Editing an antibody against a carrier domain protein

The surface we are looking at belongs to a carrier domain-containing protein from Actinoplanes utahensis, possibly just one domain of it. The binder covers a largely hydrophobic patch of helices, an acidic loop beside it, and part of an acid-rich helix further along the chain.

Here is the target: MGMGEAQPTEEAVLAMWAGILPHSPGPGVDFFDAGGQSLHLVQFLQQVYQRYRVDLEVTELFAEEFTARRAAAVIARAMEADAEVDDLADRLADLPEEEVMALLSDQTVEG

And here is the starting binder, an antibody Fv: VH: QVQLVQSGAEVKKPGESVKVSCKASGYSFADHLMHWVRQAPGQGLEWMGWIKASSGTTQYNEKFKGRVTITADKSTSTAYMELSSLRSEDTAVYYCARFQLLHAYWGQGTTVTVSS VL: DIQMTQSPSSLSASVGDRVTITCKASQNDIILYAWYQQKPGKAPKLLISSINSQQSGVPSRFSGSGSGTDFTLTISSLQPEDFATYFCQQVFEPPITFGQGTKVEIK

Modelled complex:
């Protein structure tokens, strides 16, 4: 395993927040209760995109307490959605050729 | 390619209800919020609420609470917005939309006309 | 609720002009915003978000800036395709709110 993608764990998010916020917040502390401001939030969201390649929706993050655990769960769900698409491609690769050709003939193909 | 395709235009009378559909494709529908926004003729945009299809969780603009119901069908990747007790001021184009920090996707809009 | 107030409500400009549109949020320290362009009969199109001013597929003449409650959209050299209505949006907290719009017209 080379330099693999870091997992969106509570620990990973707390580490990001420790680099952004003036003090390392404890587990279970809401980002804004820990002294987070709008500027810190932008820094966090930029790091999430850079590290995990997911484009989050802020409204979902604020639907409940904005803790590191919950933020990690939201990121993980976004990453799982992308992996589900990749798994579908792998399943198509395992089908007999005649079944793959039937599926492709039913789709709109550009070009 | 994210696409949001909405149902066709509706003409309604005051007191009736309207249900607008929004079929999503090109992403994991269940794992993201679907928003509903309306625009009355010559007016700005007004947010109505959202749904997350995986949980059925919703949030509504208080202005519409009691009249708006947002639902989703995961098996067809389709969100619905139903507005009841229609009034003439509900005449608007209704959009479904997905708002992310780097991207925004909108349906083509559904015109709802409420007239006596 | 966070209200977004745009100014001006309309403006007239010529091709090549520098255009600035402002948006003021009713609360301080809201830096999660977006700017949309809307042409008649079309859905809004995202131009600028607060976290990424280098949007793919958006001409570089569009730029956004802001601090505190005040945010601006600037078009450095107006082109014929830029005559449209522009909206600011806040995505910080529900209800999601939009500015009332600024119509940019040909002078």
């Amino acid at each position: 395993m080379g330099m693999g993608e870091a997992q969106p764990t509570e620990e990973a998010v707390l580490a990001m927040w420790a680099g952004i916020l003036p003090h390392s917040p404890g587990p279970g502390v809401d980002f804004f209760d820990a002294g987070g401001q709008s500027l810190h939030l932008v820094q966090f969201l930029q790091q999430v995109y850079q590290r995990y390649r997911v484009d989050l929706e802020v409204t979902e993050l604020f639907a409940e307490e904005f803790t590191a655990r919950r933020a990690a769960a939201v990121i993980a769900r976004a990453m799982e959605a992308d992996a589900e698409v990749d798994d579908l491609a792998d399943r198509l690769a395992d089908l007999p050729e005649e079944e793959v050709m039937a599926l492709l003939s039913d789709q709109t193909v550009e070009g | 390619q994210v696409q949001l395709v909405q149902s066709g235009a509706e003409v309604k009378k005051p007191g009736e209800s309207v249900k607008v559909s929004c079929k999503a494709s090109g992403y994991s529908f269940a794992d993201h919020l679907m928003h509903w926004v309306r625009q009355a003729p010559g007016q700005g945009l007004e947010w109505m609420g959202w749904i997350k299809a995986s949980s059925g969780t919703t949030q509504y603009n208080e202005k519409f609470k009691g009249r708006v119901t947002i639902t989703a069908d995961k098996s067809t990747s389709t969100a619905y917005m139903e507005l009841s007790s229609l009034r003439s001021e509900d005449t608007a184009v209704y959009y479904c939309a997905r708002f992310q920090l780097l991207h925004a996707y909108w349906g083509q809009g559904t015109t709802v006309t409420v007239s006596s | 609720d966070i209200q977004m107030t745009q100014s001006p409500s309309s403006l007239s400009a010529s091709v090549g002009d520098r255009v600035t549109i402002t948006c003021k949020a009713s609360q301080n320290d809201i830096i999660l915003y977006a700017w949309y362009q809307q042409k008649p009969g079309k859905a809004p199109k995202l131009l600028i978000s607060s976290i990424n001013s280098q949007q793919s597929g958006v001409p570089s003449r569009f730029s956004g800036s802001g601090s505190g409650t005040d945010f601006t959209l600037t078009i450095s050299s107006l082109q014929p395709e830029d005559f449209a209505t522009y909206f600011c949006q806040q995505v910080f907290e529900p209800p999601i709110t939009f500015g009332q719009g600024t119509k940019v017209e040909i002078k």

The prefixes H: and L: mark the heavy and light chains, each numbered sequentially, and residues without a prefix are the target's. All structures and binding outcomes here are predictions, with no experiment behind them.

At the start, the heavy chain's CDR-H3 loop lies along Asp55 and Leu56, while the light chain covers Phe32, Leu41, Val42 and Phe62. Each trial edits the current lead and is compared with it.

We begin with H:F99D, at a CDR-H3 phenylalanine that only grazes Glu57. The variant is predicted to bind less strongly than the current lead. No reliable pose emerges, so we can only guess that the aspartate is repelled by Glu57 or unsettles its own loop.

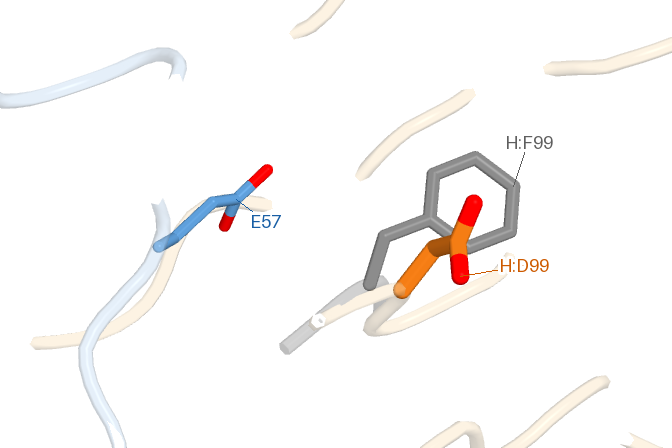
H:F99D is laid onto the earlier pose near Glu57, with the old side chain gray, the new one orange and target residues blue. Throughout, dashed lines are the polar contacts of just the one model drawn; the text follows the consensus of the predictions, so the two can differ.

The next trial combines H:S28G/H:F99T/L:I51A/L:F92L. H:Ser28 rests on Ala81, H:Phe99 skims Glu57, L:Ile51 touches Val42, and L:Phe92 sits against Phe32, Leu41 and Phe62. The calculation suggests unchanged binding. The smaller side chains make little contact, and H:Leu101 loses its backbone hydrogen bonds, but L:Ala51 gains one to Gln46 and H:His103 reaches Tyr49. Gains and losses may cancel.

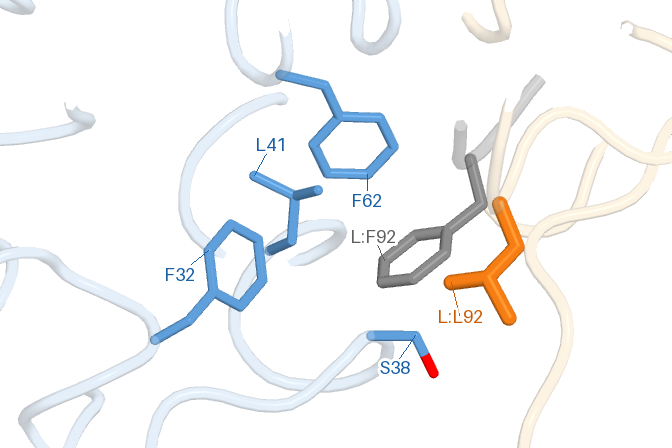
L:F92L is shown with Phe32, Leu41 and Phe62.

Now take H:Q100R, where the glutamine lies against Asp55 and hydrogen-bonds to its backbone. In the model, this variant seems to bind about as strongly as the current lead. Arginine keeps those contacts and adds salt bridges to Asp55 and Asp82. However, H:Lys52 loses its bridge to Glu60, which may offset the gain.

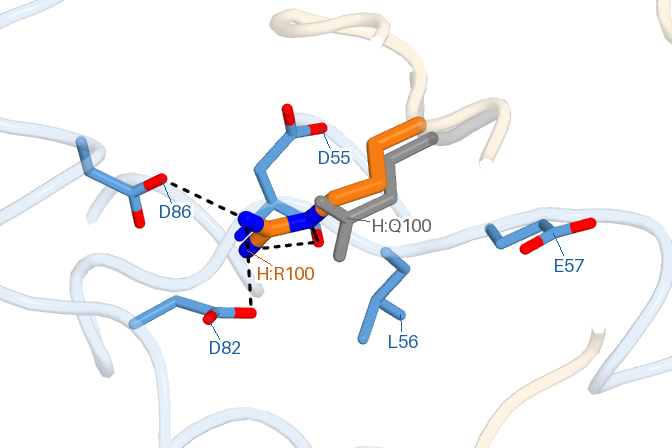
H:Q100R is shown near Asp55 and Asp82, with the old binder laid onto the new pose.

Further along the loop, H:L102R replaces a leucine that touches Tyr49 and Asp55 and bonds to Asp55 through its backbone. The edit is predicted to be affinity-neutral. Arginine repeats the same contacts without forming a salt bridge, so its long hydrocarbon stem probably just stands in for leucine.

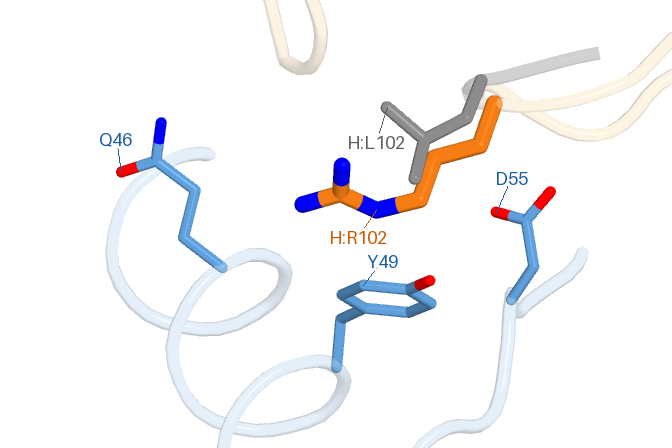
H:L102R is shown with Gln46, Tyr49 and Asp55.

With H:Q100N, we return to the glutamine that bonds to the Asp55 backbone. This edit is a predicted setback for binding, and the complex cannot be placed with confidence. Asparagine is one carbon shorter and may fall short of a backbone that glutamine and arginine both reach.

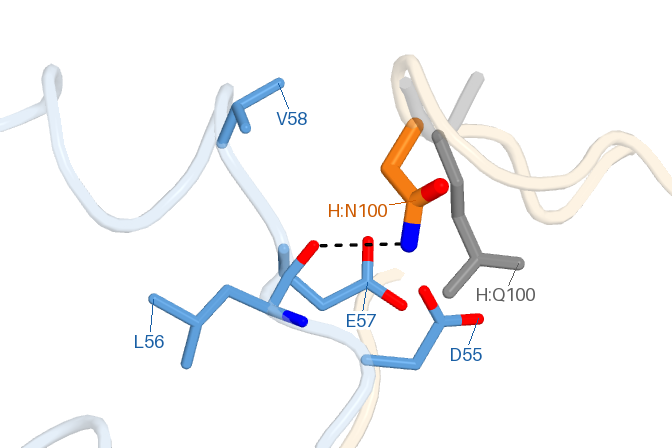
H:Q100N is shown beside Asp55, Leu56 and Glu57.

H:S54V changes a CDR-H2 serine with no lasting hold on the target. If it is made, the binder is expected to bind equally well. Valine finds no steady partner either, which presumably explains the indifference.

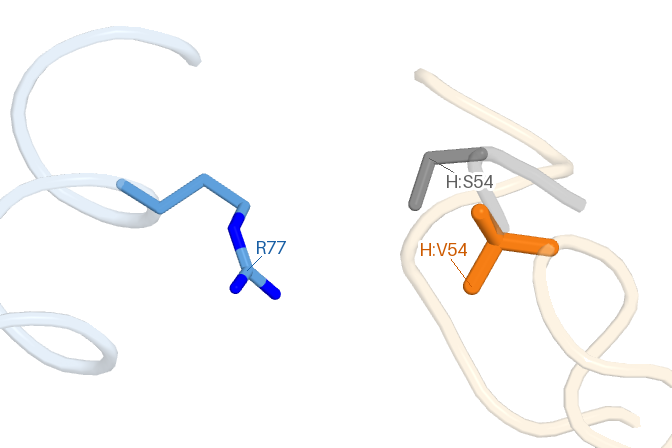
H:S54V is shown with Arg77.

Next comes H:L101S. The leucine leans on Leu45 and Val58, while its backbone bonds to Asp55 and the Leu56 backbone. The variant is predicted to bind more strongly and becomes the current lead. Serine gives up the hydrophobic contacts but keeps the backbone bonds, and its hydroxyl adds a hydrogen bond to the Leu56 backbone. A small polar group apparently suits this exposed stretch of main chain.

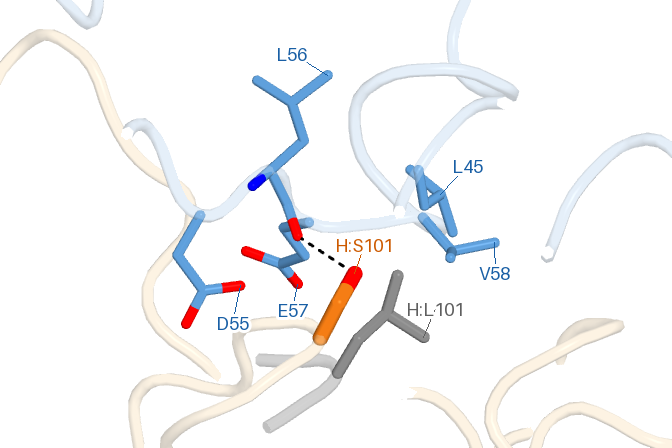
H:L101S is shown with Leu45, Asp55, Leu56 and Val58.

H:S101G then removes that serine side chain, which bonds to Leu56. The calculation suggests poorer binding, so serine stays. Glycine retains the backbone bonds but loses the hydroxyl's. Smallness alone seems insufficient, though glycine may also make the loop too flexible.

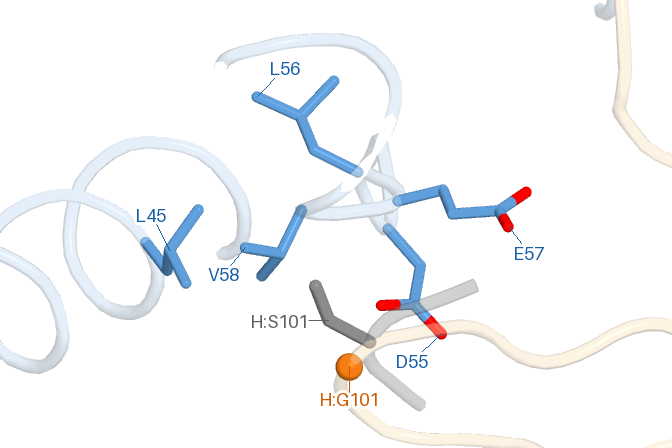
H:S101G is shown with Asp55, Leu56 and Glu57.

Over in CDR-H1, H:L33E replaces a leucine lying across Glu57, Thr59 and Glu60. The modelled variant seems to bind more strongly, and we carry it forward. The pose shifts, and the glutamate hydrogen-bonds to Thr59 and the Glu60 backbone, while its own backbone bonds to Glu57. H:His32 also gains a bond to Glu57. These bonds plausibly outweigh the repulsion from the neighboring target glutamates.

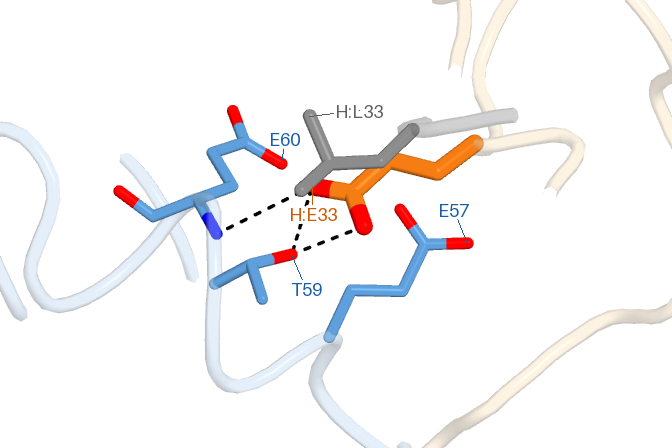
H:L33E is shown with Glu57, Thr59 and Glu60.

In the same loop, H:F29R changes a phenylalanine with no steady target contact. The edit is predicted to reduce affinity. Arginine reaches Ala81 and forms a salt bridge with Asp82, but the pose moves, and H:Ser28 and H:Asp31 leave Ala81. Phenylalanine here usually supports the loop from within, and losing that support may cost more than the bridge repays.

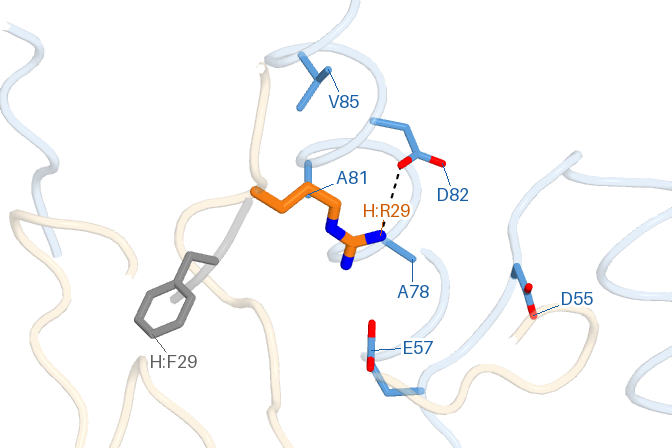
H:F29R is shown near Ala81 and Asp82, with the old binder laid onto the new pose.

Now consider H:S28G/H:S54T/L:I30P/L:L32G. H:Ser28 touches Ala81, and H:Ser54 has no regular partner. L:Ile30 covers Phe32, Gln37 and Ser38, and L:Leu32 meets Leu41 and Val58. Together, the edits are a predicted setback. The pose shifts, the proline keeps only Phe32, and L:Gly32 loses hold of the target. Uncovering the hydrophobic patch is a likely cause, though no single edit can be blamed.

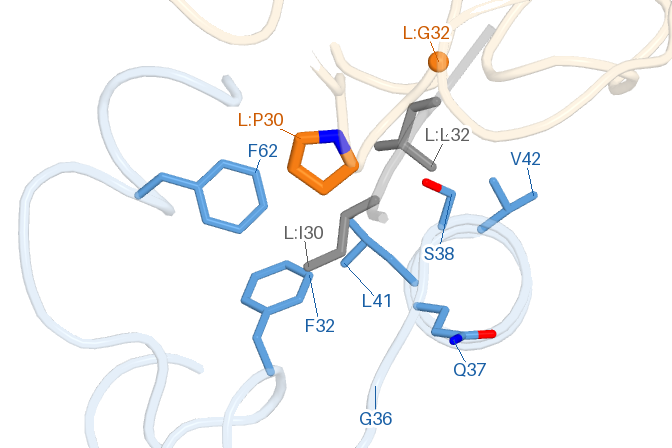
L:I30P/L:L32G is shown with Phe32, Gln37, Ser38, Leu41 and Val42.

L:I31S alters a CDR-L1 residue that now holds Ser38 only through its backbone. With this edit, the binder is expected to bind equally well. Serine keeps that bond and nestles against Ser38 and Leu39, while L:Ile30 slips off Phe32 and Gln37. It looks like an even trade.

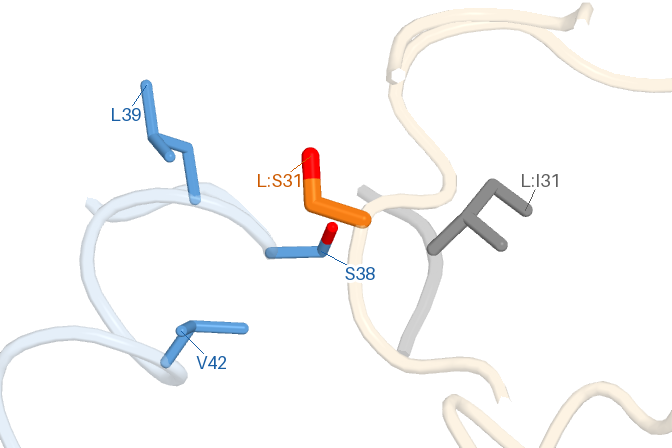
L:I31S is shown by Ser38 and Leu39, with the old binder laid onto the new pose.

We turn to H:H32Y/H:L102I/L:I51V/L:F92L. H:His32 bonds to Glu57, and H:Leu102 lies on Tyr49 and Asp55. L:Ile51 touches Val42 and Leu45 and bonds to Gln46 through its backbone, while L:Phe92 meets Phe32, Leu41 and Phe62. The variant is predicted to bind more strongly and takes over as the current lead.

The tyrosine rests on Glu57 and reaches Asp82 with a hydrogen bond, and H:Ile102 preserves the leucine's contacts. L:Val51 settles on Leu45 and Gln46, and L:Leu92 on Val58 and Phe62. H:Lys52 gains a salt bridge to Glu57, while H:Glu33 loses both its bond to Glu60 and its proximity to that charge. Better charge pairing may help, but we cannot divide the credit among the edits.

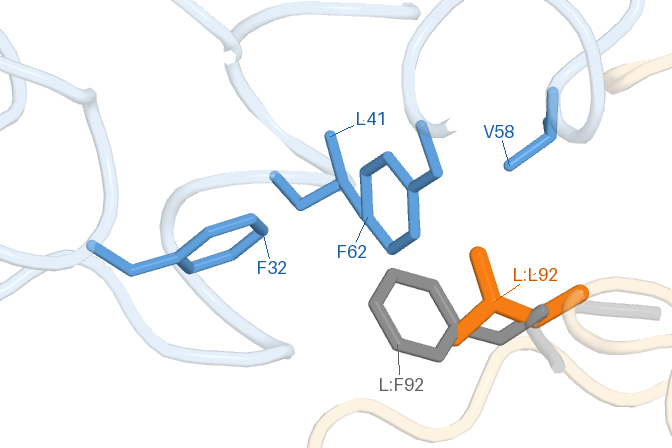
L:F92L is shown with Phe32, Leu41, Val58 and Phe62.

On this background we meet L:I31S again, with the isoleucine still bonded to Ser38 through its backbone. The calculation suggests unchanged binding, so isoleucine remains. Serine adds a side-chain hydrogen bond to Ser38 and touches Leu39, but L:Ile30 loses its contacts. Once more, a local gain seems to be paid for next door.

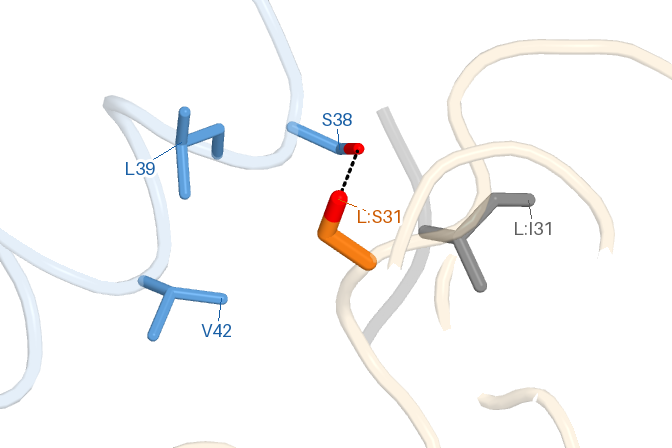
L:I31S is shown with Ser38, Leu39 and Val42, with the old binder laid onto the new pose.

Next is H:D31H/H:E33N/H:Q100K/L:L92Q. H:Asp31 rests on Ala81 near Glu84, H:Glu33 bonds to Thr59 and Glu57, H:Gln100 holds the Asp55 backbone, and L:Leu92 touches Val58 and Phe62. The modelled variant seems to bind far less strongly. Like-charge pairings disappear and the lysine keeps the Asp55 bond, yet H:Asn33 misses Thr59, L:Gln92 leaves Val58, and H:Lys52 loses its bridge to Glu57. These losses may together outweigh the relief from repulsion.

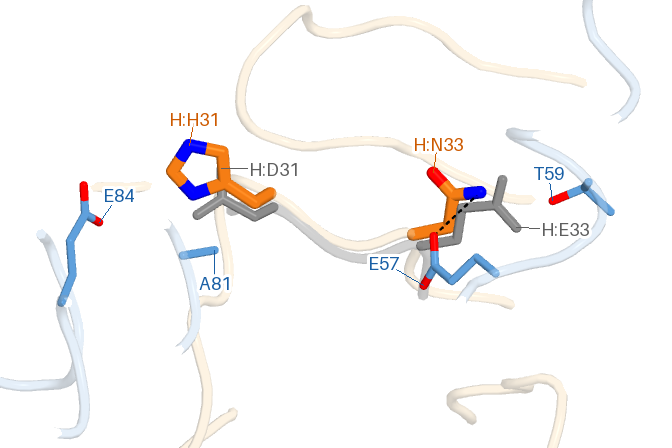
H:D31H/H:E33N is shown with Glu57, Thr59, Ala81 and Glu84.

Then comes H:Y32K/H:S101A/L:L32F/L:S50K. H:Tyr32 bonds to Asp82, the H:Ser101 hydroxyl now bonds to Asp55, L:Leu32 covers Leu41 and Val58, and L:Ser50 brushes Val42 and Gln46. The combination is predicted to reduce affinity greatly. Both hydroxyl bonds vanish, as does the bridge from H:Lys52 to Glu57. L:Phe32 adds contact with Leu45 and L:Lys50 presses on Val42, but neither new lysine forms a salt bridge. The lost polar contacts are plausible culprits, although the edits are not separated.

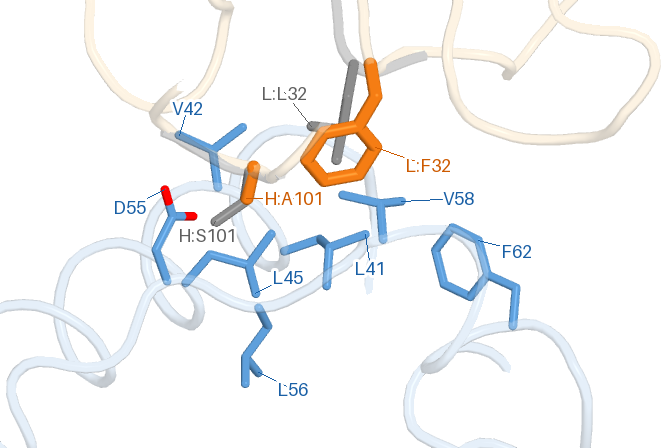
H:S101A/L:L32F is shown with Leu41, Leu45, Asp55, Leu56 and Val58.

The best design overall therefore carries H:H32Y/H:L33E/H:L101S/H:L102I/L:I51V/L:F92L. It is predicted to bind far better than the starting antibody, with moderate confidence in the modelled interface.

Here is its sequence: VH: QVQLVQSGAEVKKPGESVKVSCKASGYSFADYEMHWVRQAPGQGLEWMGWIKASSGTTQYNEKFKGRVTITADKSTSTAYMELSSLRSEDTAVYYCARFQSIHAYWGQGTTVTVSS VL: DIQMTQSPSSLSASVGDRVTITCKASQNDIILYAWYQQKPGKAPKLLISSVNSQQSGVPSRFSGSGSGTDFTLTISSLQPEDFATYFCQQVLEPPITFGQGTKVEIK

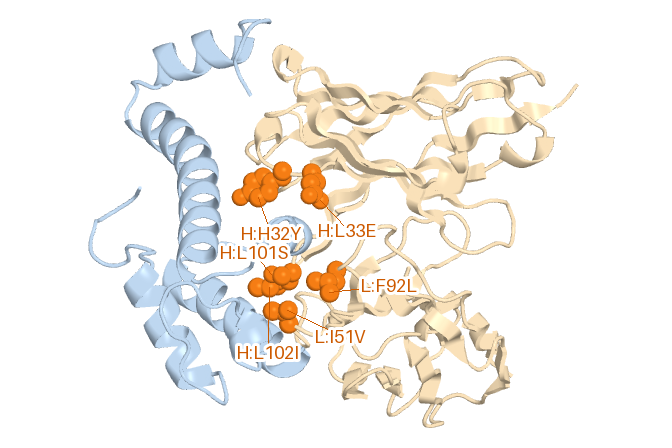
The final complex is shown with the target pale blue, the binder pale orange, and side chains that differ from the start as orange spheres.

So what does this target want? The predictions favor well-placed hydrogen bonds along Asp55 to Thr59, with CDR-H3 holding Asp55 and Leu56. That means a side chain as long as glutamine at H:100, a small hydroxyl at H:101, and hydrocarbon against Tyr49 at H:102. Glutamate at H:33, bonding to Thr59, is favored despite its acidic neighbors. With less certainty, the models support tyrosine at H:32 reaching Asp82, lysine at H:52 pairing with Glu57 and Glu60, and aliphatic side chains at L:30, L:32, L:51 and L:92 over the hydrophobic patch. H:54 and L:31 appear tolerant.

The predictions argue against aspartate at H:99, asparagine at H:100, glycine at H:101 and arginine at H:29, and probably against stripping the light chain's hydrophobic cover. Although this surface is acidic, simply adding positive charge brings no predicted gain in any of these trials.